# Mutating a minibinder against a DUF86 domain-containing protein

The target is a DUF86 domain-containing protein from a Bacillota bacterium.

Target sequence: MTPEEYTQTVKTFNEYLDRMNTAVEHICEDLQESDYQELNMTMPAVVEGLAWIYEAATEFVRLGKIEAGEFHSFEGLVGNLGEAMENHDYLLLHDLMEFELIPLLKRFKIVDDQIN

Starting binder: SPEVTFEEVIELAKKLADDPENITAPQLLDIYNAVRELADQGKASKEQKNELYLLLKKINEAADDNDPEEAKKQAEKLIESLERIKKEYEESQ

Modelled complex:
């Protein structure tokens, strides 16, 4: 991977993290208003987007840019989100999204002085 | 905050229809967020937002099933719905 390819990959990843947090914030609003129909319409896209983030993040873990412990926390959190959805536990789903997922995605952003 | 326009969302939807074999999760998420913003700006009703979300869900399902003909069909319906909703909004102004 060339330095230019690395820089572009980081930009794409960080921008997508911001887009995902926007989508998750919308879902948190829907959960607070008990709008479960809208949740069911949008959550599949969020889940697929989290899978995309997972795949991209594996390269940053391999490069030492994301800590393995943070990555394992992300894996566990996605599992807990899936269980909350399966159980229709919308209070837990909201808490996981607002207080765990949003902060974790912010910590995933790659900060590298050579990019700036 | 910059306003999302119907023209921007329609252009995003046209990219799906133009290359239905290569629809990506980032593309779909961008359109979901933009549709939500149109509704938050009062440019689409809740019912119109849900209509657009259903079409996006069908595009997503077709992409997951590797069915680009169905994905293109649903993306064209999304474009038609956006153009209709845009016209209704403009006539209400």
């Amino acid at each position: 991977m060339t330095p230019e390819e690395y820089t572009q990959t980081v930009k794409t990843f960080n921008e997508y993290l911001d887009r995902m947090n926007t989508a998750v914030e919308h879902i948190c609003e829907d959960l607070q208003e008990s709008d479960y129909q809208e949740l069911n319409m949008t959550m599949p896209a969020v889940v697929e987007g989290l899978a995309w983030i997972y795949e991209a993040a594996t390269e940053f873990v391999r490069l030492g840019k994301i800590e393995a412990g943070e990555f394992h926390s992300f894996e566990g959190l996605v599992g807990n989100l899936g269980e909350a959805m399966e159980n229709h536990d919308y209070l837990l789903l909201h808490d996981l999204m607002e207080f765990e997922l949003i902060p974790l995605l912010k910590r995933f952003k790659i900060v590298d002085d050579q990019i700036n | 905050s910059p306003e999302v326009t119907f023209e921007e969302v329609i252009e995003l939807a046209k990219k799906l229809a133009d290359d239905p074999e290569n629809i990506t999760a980032p593309q779909l998420l961008d359109i979901y967020n933009a549709v939500r913003e149109l509704a938050d700006q009062g440019k689409a009703s809740k019912e119109q937002k849900n209509e657009l979300y259903l079409l996006l869900k069908k595009i997503n399902e077709a992409a997951d099933d590797n069915d680009p003909e169905e994905a293109k069909k649903q993306a064209e319906k999304l474009i038609e719905s956006l153009e209709r909703i845009k016209k209704e909004y403009e006539e209400s102004q």

Every structure and outcome here is a computed prediction, not an experimental measurement.

## L29->F

Does L29->F undermine what the template, the best binder so far, does well? Yes, predicted binding falls sharply. L29, in the binder's second helix, rests against the target's Y16, M20 and A23. With phenylalanine the candidate cannot be placed reliably, which suggests the ring is too bulky.

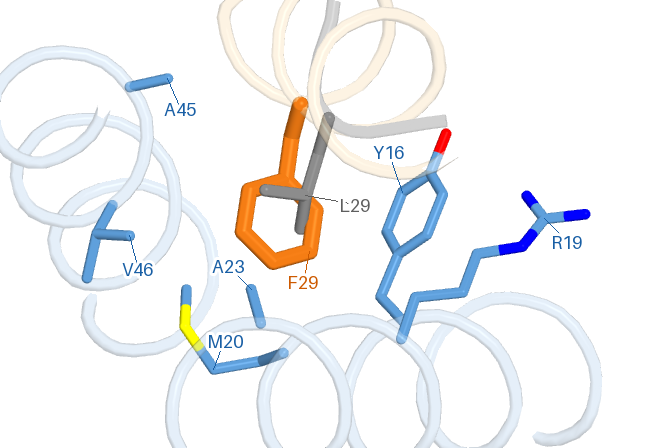
L29->F near target Y16, M20 and A23, with the old side chain gray, the new one orange and target residues blue. Only one of the repeated predictions is pictured each time, with dashes for its possible hydrogen bonds; some don't hold up in repeat predictions, and the text doesn't count them.

## R36->A

What does R36->A do to binding? It leaves predicted binding about unchanged. R36, in helix 2, lies against target H26 and forms salt bridges with target E29, D30 and E38. Alanine keeps only the H26 contact, and binder Y53 loses its hydrogen bond to E38. These exposed salt bridges apparently contribute little overall.

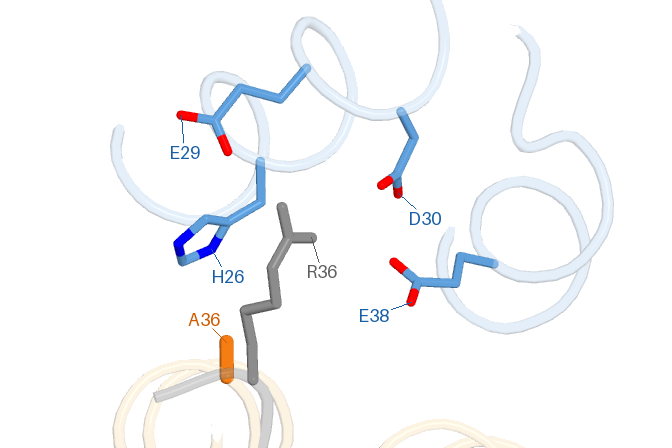
R36->A with target H26, E29, D30 and E38.

## A25->I

Is A25->I favourable or unfavourable? Favourable, in the prediction. A25, in helix 2, touches target E48, while isoleucine also reaches target Y16. The added nonpolar contact may explain the gain, though neighbours shift too: binder N33 settles against target H26, and binder L29 leaves target M20 and A23. This candidate becomes the template.

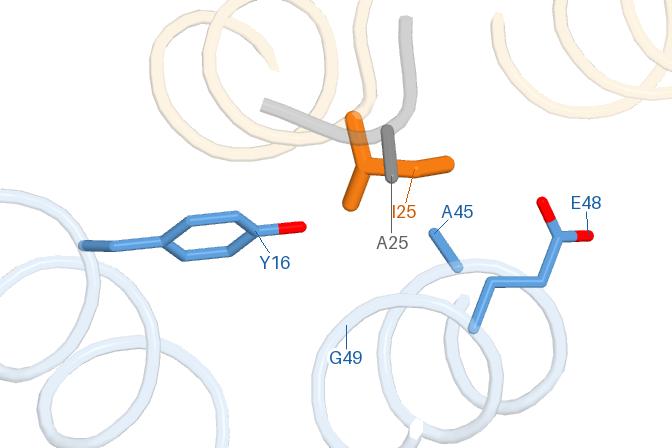
A25->I with target Y16 and E48.

## K46->D

Does K46->D make the binder stickier? No, it is predicted to be far less sticky. K46, in helix 3, forms a salt bridge with D35 in a target loop. Aspartate makes no lasting contact, and binder Y32 and K57 lose their packing against target M41. A negative charge probably suits this acidic patch poorly.

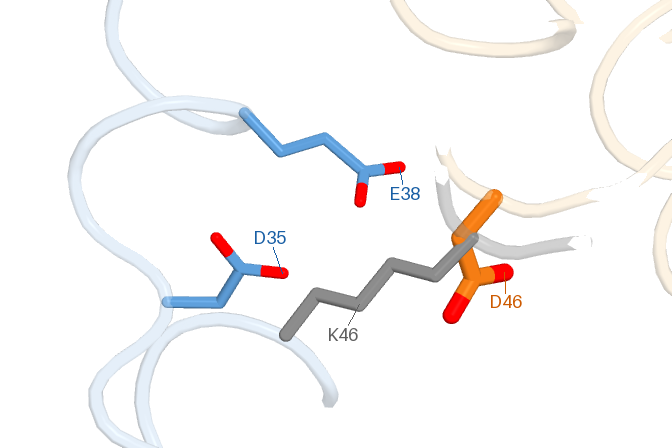
K46->D with target D35 and E38.

## L29->F alongside I25

Does L29->F undermine the template that carries I25? Yes, predicted binding drops steeply. Leucine now leans on target R19, but phenylalanine again leaves the complex without a dependable arrangement. The shifted surroundings seem no more welcoming to a ring.

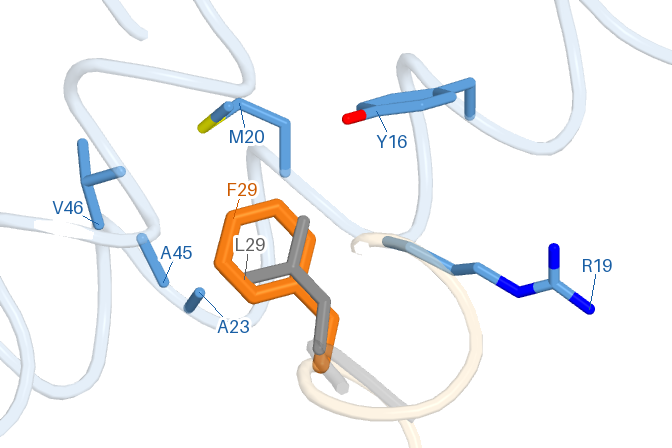
L29->F with target Y16, R19, M20 and A23.

## N50->Y

How does N50->Y affect binding? It greatly impairs modelled binding. N50, in helix 3, sits against target E38 and M41. Tyrosine keeps both and adds target Q37, but binder Y32 loses its hydrogen bond and packing with M41, and binder I25 leaves target Y16. The larger side chain may dislodge more valuable contacts than it makes.

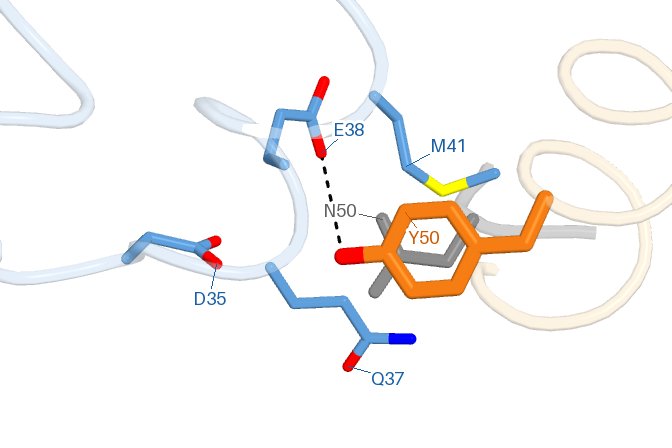
N50->Y with target Q37, E38 and M41.

## R36->Y

Does R36->Y help or hinder binding? It is predicted to help. Tyrosine gives up arginine's salt bridges to target E29 and D30 and its hydrogen bond to the target H26 backbone. Instead it packs against H26 and E29 and hydrogen-bonds to E29. Binder E37 gains a hydrogen bond to H26, and binder L29 returns to target M20.

Since alanine was neutral here, the benefit probably comes from what tyrosine adds rather than from removing the charge. The mutation joins I25 in the template.

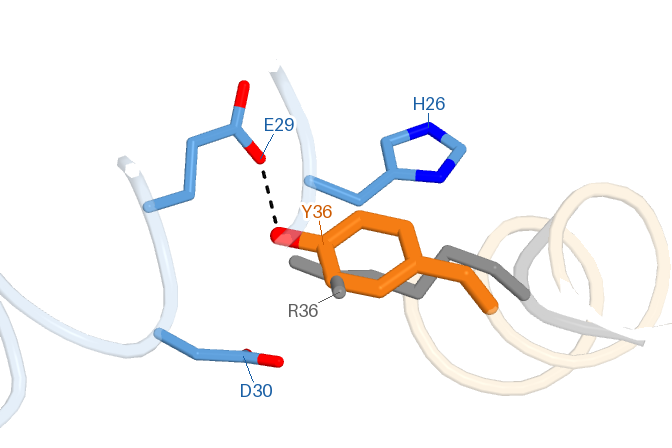
R36->Y with target H26, E29 and D30.

## L29->F alongside I25 and Y36

Does L29->F make this template stickier? No, the candidate is computed to be much less sticky. Leucine touches target M20, whereas phenylalanine spreads across M20, A23, A45 and V46. However, binder Y32 loses its hold on target M41, and binder E37 loses its hydrogen bond to target H26. Crowding would explain all three results with phenylalanine.

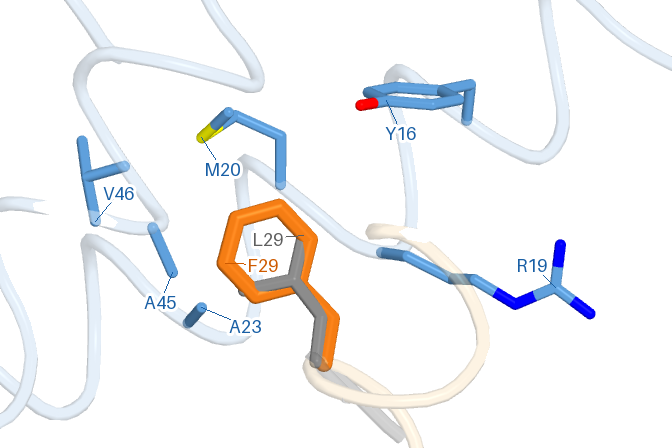
L29->F with target M20, A23, A45 and V46.

## K49->R

Does K49->R undermine the template's strengths? No, it keeps pace in the prediction. Either side chain reaches from helix 3 to form salt bridges with target D30 and E38, although arginine lacks lysine's packing against E38. Keeping the positive charge seems sufficient, and the template retains lysine.

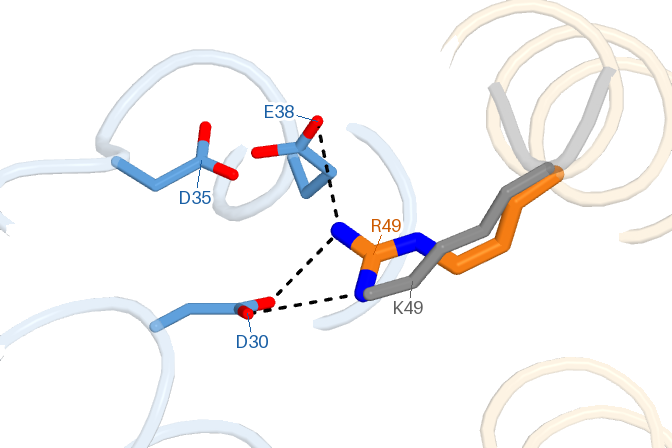
K49->R with target D30 and E38.

## N33->D

What does N33->D do to binding? It severely impairs predicted binding. N33, in helix 2, hydrogen-bonds to the backbone of target R19 and A23 and nestles against T22, A23 and H26. With aspartate, no reliable bound structure emerges. Aspartate has a similar shape but cannot donate hydrogen bonds to backbone carbonyls, and burying its charge is probably costly.

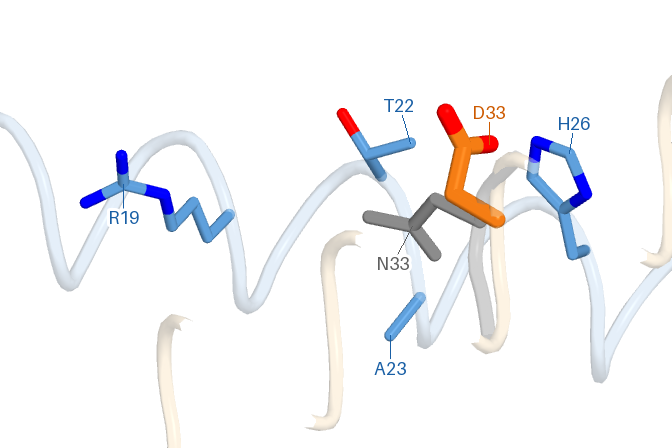
N33->D with target R19, T22, A23 and H26.

## K57->R

Is K57->R favourable or unfavourable? It is predicted to be unfavourable. Both side chains lie against target M41 from helix 3, and binder Y32 even gains contact with target A45. The contacts do not explain the decline.

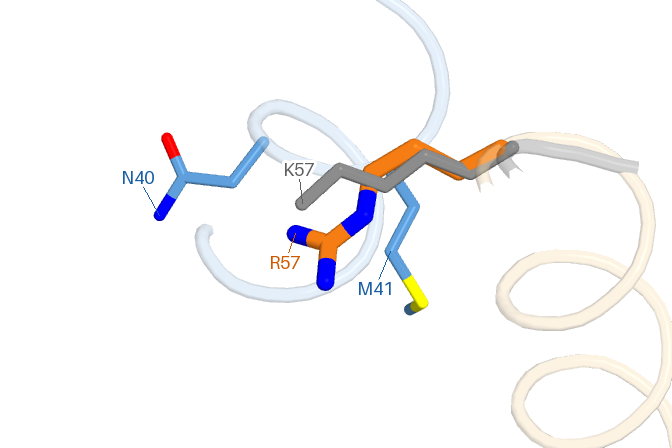
K57->R with target N40 and M41.

## E37->M

Is the binder stickier with E37->M? No, it is expected to be far less sticky. Binder E37, in helix 2, packs against target H26 and hydrogen-bonds to it. Methionine only grazes the histidine and is a poor hydrogen-bond partner, so losing this polar pairing is the likely cause.

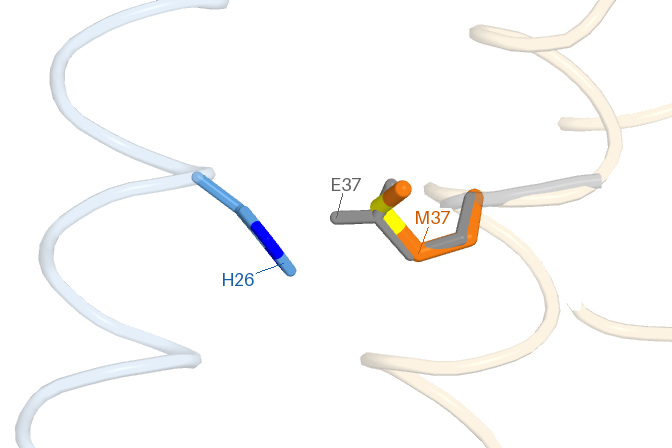
E37->M with target H26.

## P26->S

Does P26->S undermine what the template does well? No, it is predicted to build on it. Binder P26, in helix 2, rests on target Y16. Serine keeps that contact and adds side-chain and backbone hydrogen bonds to target R19, while binder L29 gains contact with target A45.

A small hydroxyl and a backbone freed from proline's ring plausibly suit R19, outweighing the loss of binder K49's salt bridge to target D30. This candidate becomes the template.

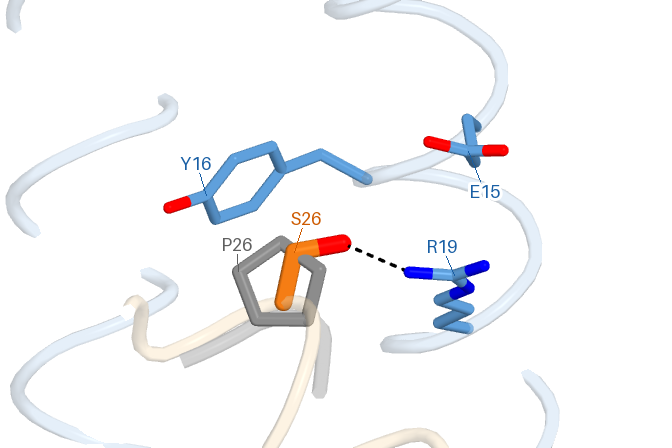
P26->S with target Y16 and R19.

## Y32->M

How does Y32->M change binding? It strongly impairs computed binding. Y32, in helix 2, covers target M41, T42 and A45 and hydrogen-bonds to the M41 backbone. Methionine retains only T42, and binder S26 loses its backbone hydrogen bond to target R19. A flexible chain apparently cannot replace the ring and its hydroxyl, despite some new contacts elsewhere.

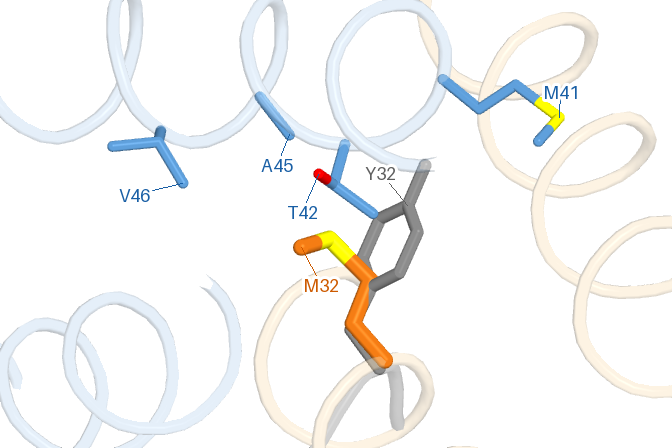
Y32->M with target M41, T42 and A45.

## L54->W

Is L54->W favourable or unfavourable? Neither, as it looks neutral in the prediction. Leucine and tryptophan alike only brush target M41 from helix 3, so the extra bulk seems to find nothing to engage. The template is unchanged.

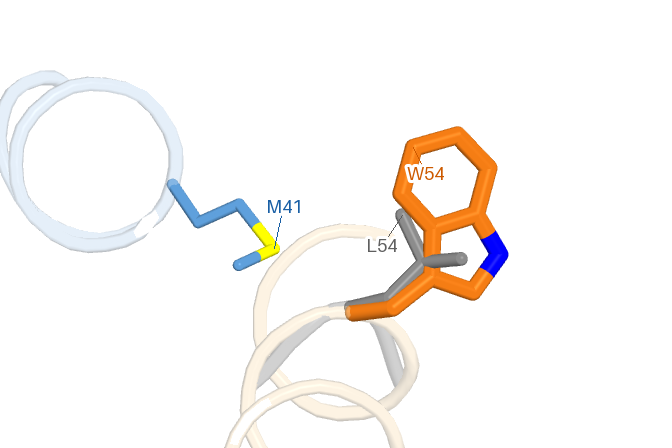
L54->W with target M41.

## K57->Y

Does K57->Y make the binder stickier? No, it is predicted to be about equally sticky. Tyrosine keeps lysine's contact with target M41 and adds target P44, while binder L54 closes in on M41. With arginine worse and tyrosine level, neither charge nor extra packing explains this position. The template keeps lysine.

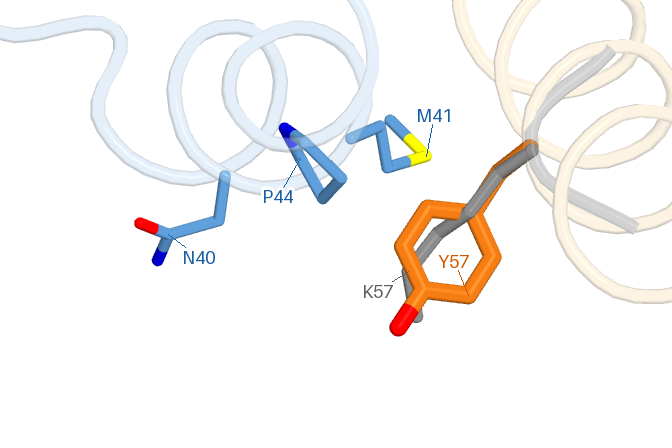
K57->Y with target M41 and P44.

## The resulting design

The best design carries A25->I, P26->S and R36->Y. It is predicted to bind far better than the starting binder, with a confidently modelled interface.

Final binder: SPEVTFEEVIELAKKLADDPENITISQLLDIYNAVYELADQGKASKEQKNELYLLLKKINEAADDNDPEEAKKQAEKLIESLERIKKEYEESQ

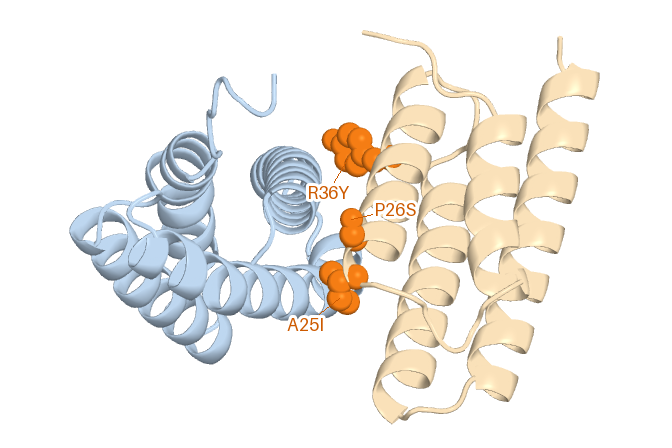
The whole final complex, with the target pale blue, the binder pale orange and side chains that differ from the start as orange spheres.

## What this target wants from a binder

The predictions favour a closely fitted second helix in the binder. They prefer isoleucine at 25 against target Y16 and E48, serine at 26 to hydrogen-bond with target R19, and leucine at 29 beside target M20 and A45. Binder Y32 and N33 appear central, each combining packing with hydrogen bonding to the target backbone. Around target H26, tyrosine at 36 and glutamate at 37 supply both close contact and polar pairing.

In helix 3, the predictions favour lysine at 46 opposite target D35, either lysine or arginine at 49 near target E38, and compact asparagine at 50. Binder D30 pairs with target R19, and binder Y53 covers target E38, M41 and T42, but neither is tested by mutation.

The changes to avoid, by the same predictions, are phenylalanine at 29, tyrosine at 50, aspartate at 33 or 46, methionine at 32 or 37, and arginine at 57. Larger rings at 54 or 57 bring no predicted gain. Added contact seems to pay only when it spares the existing fit, especially that of binder Y32 against target M41.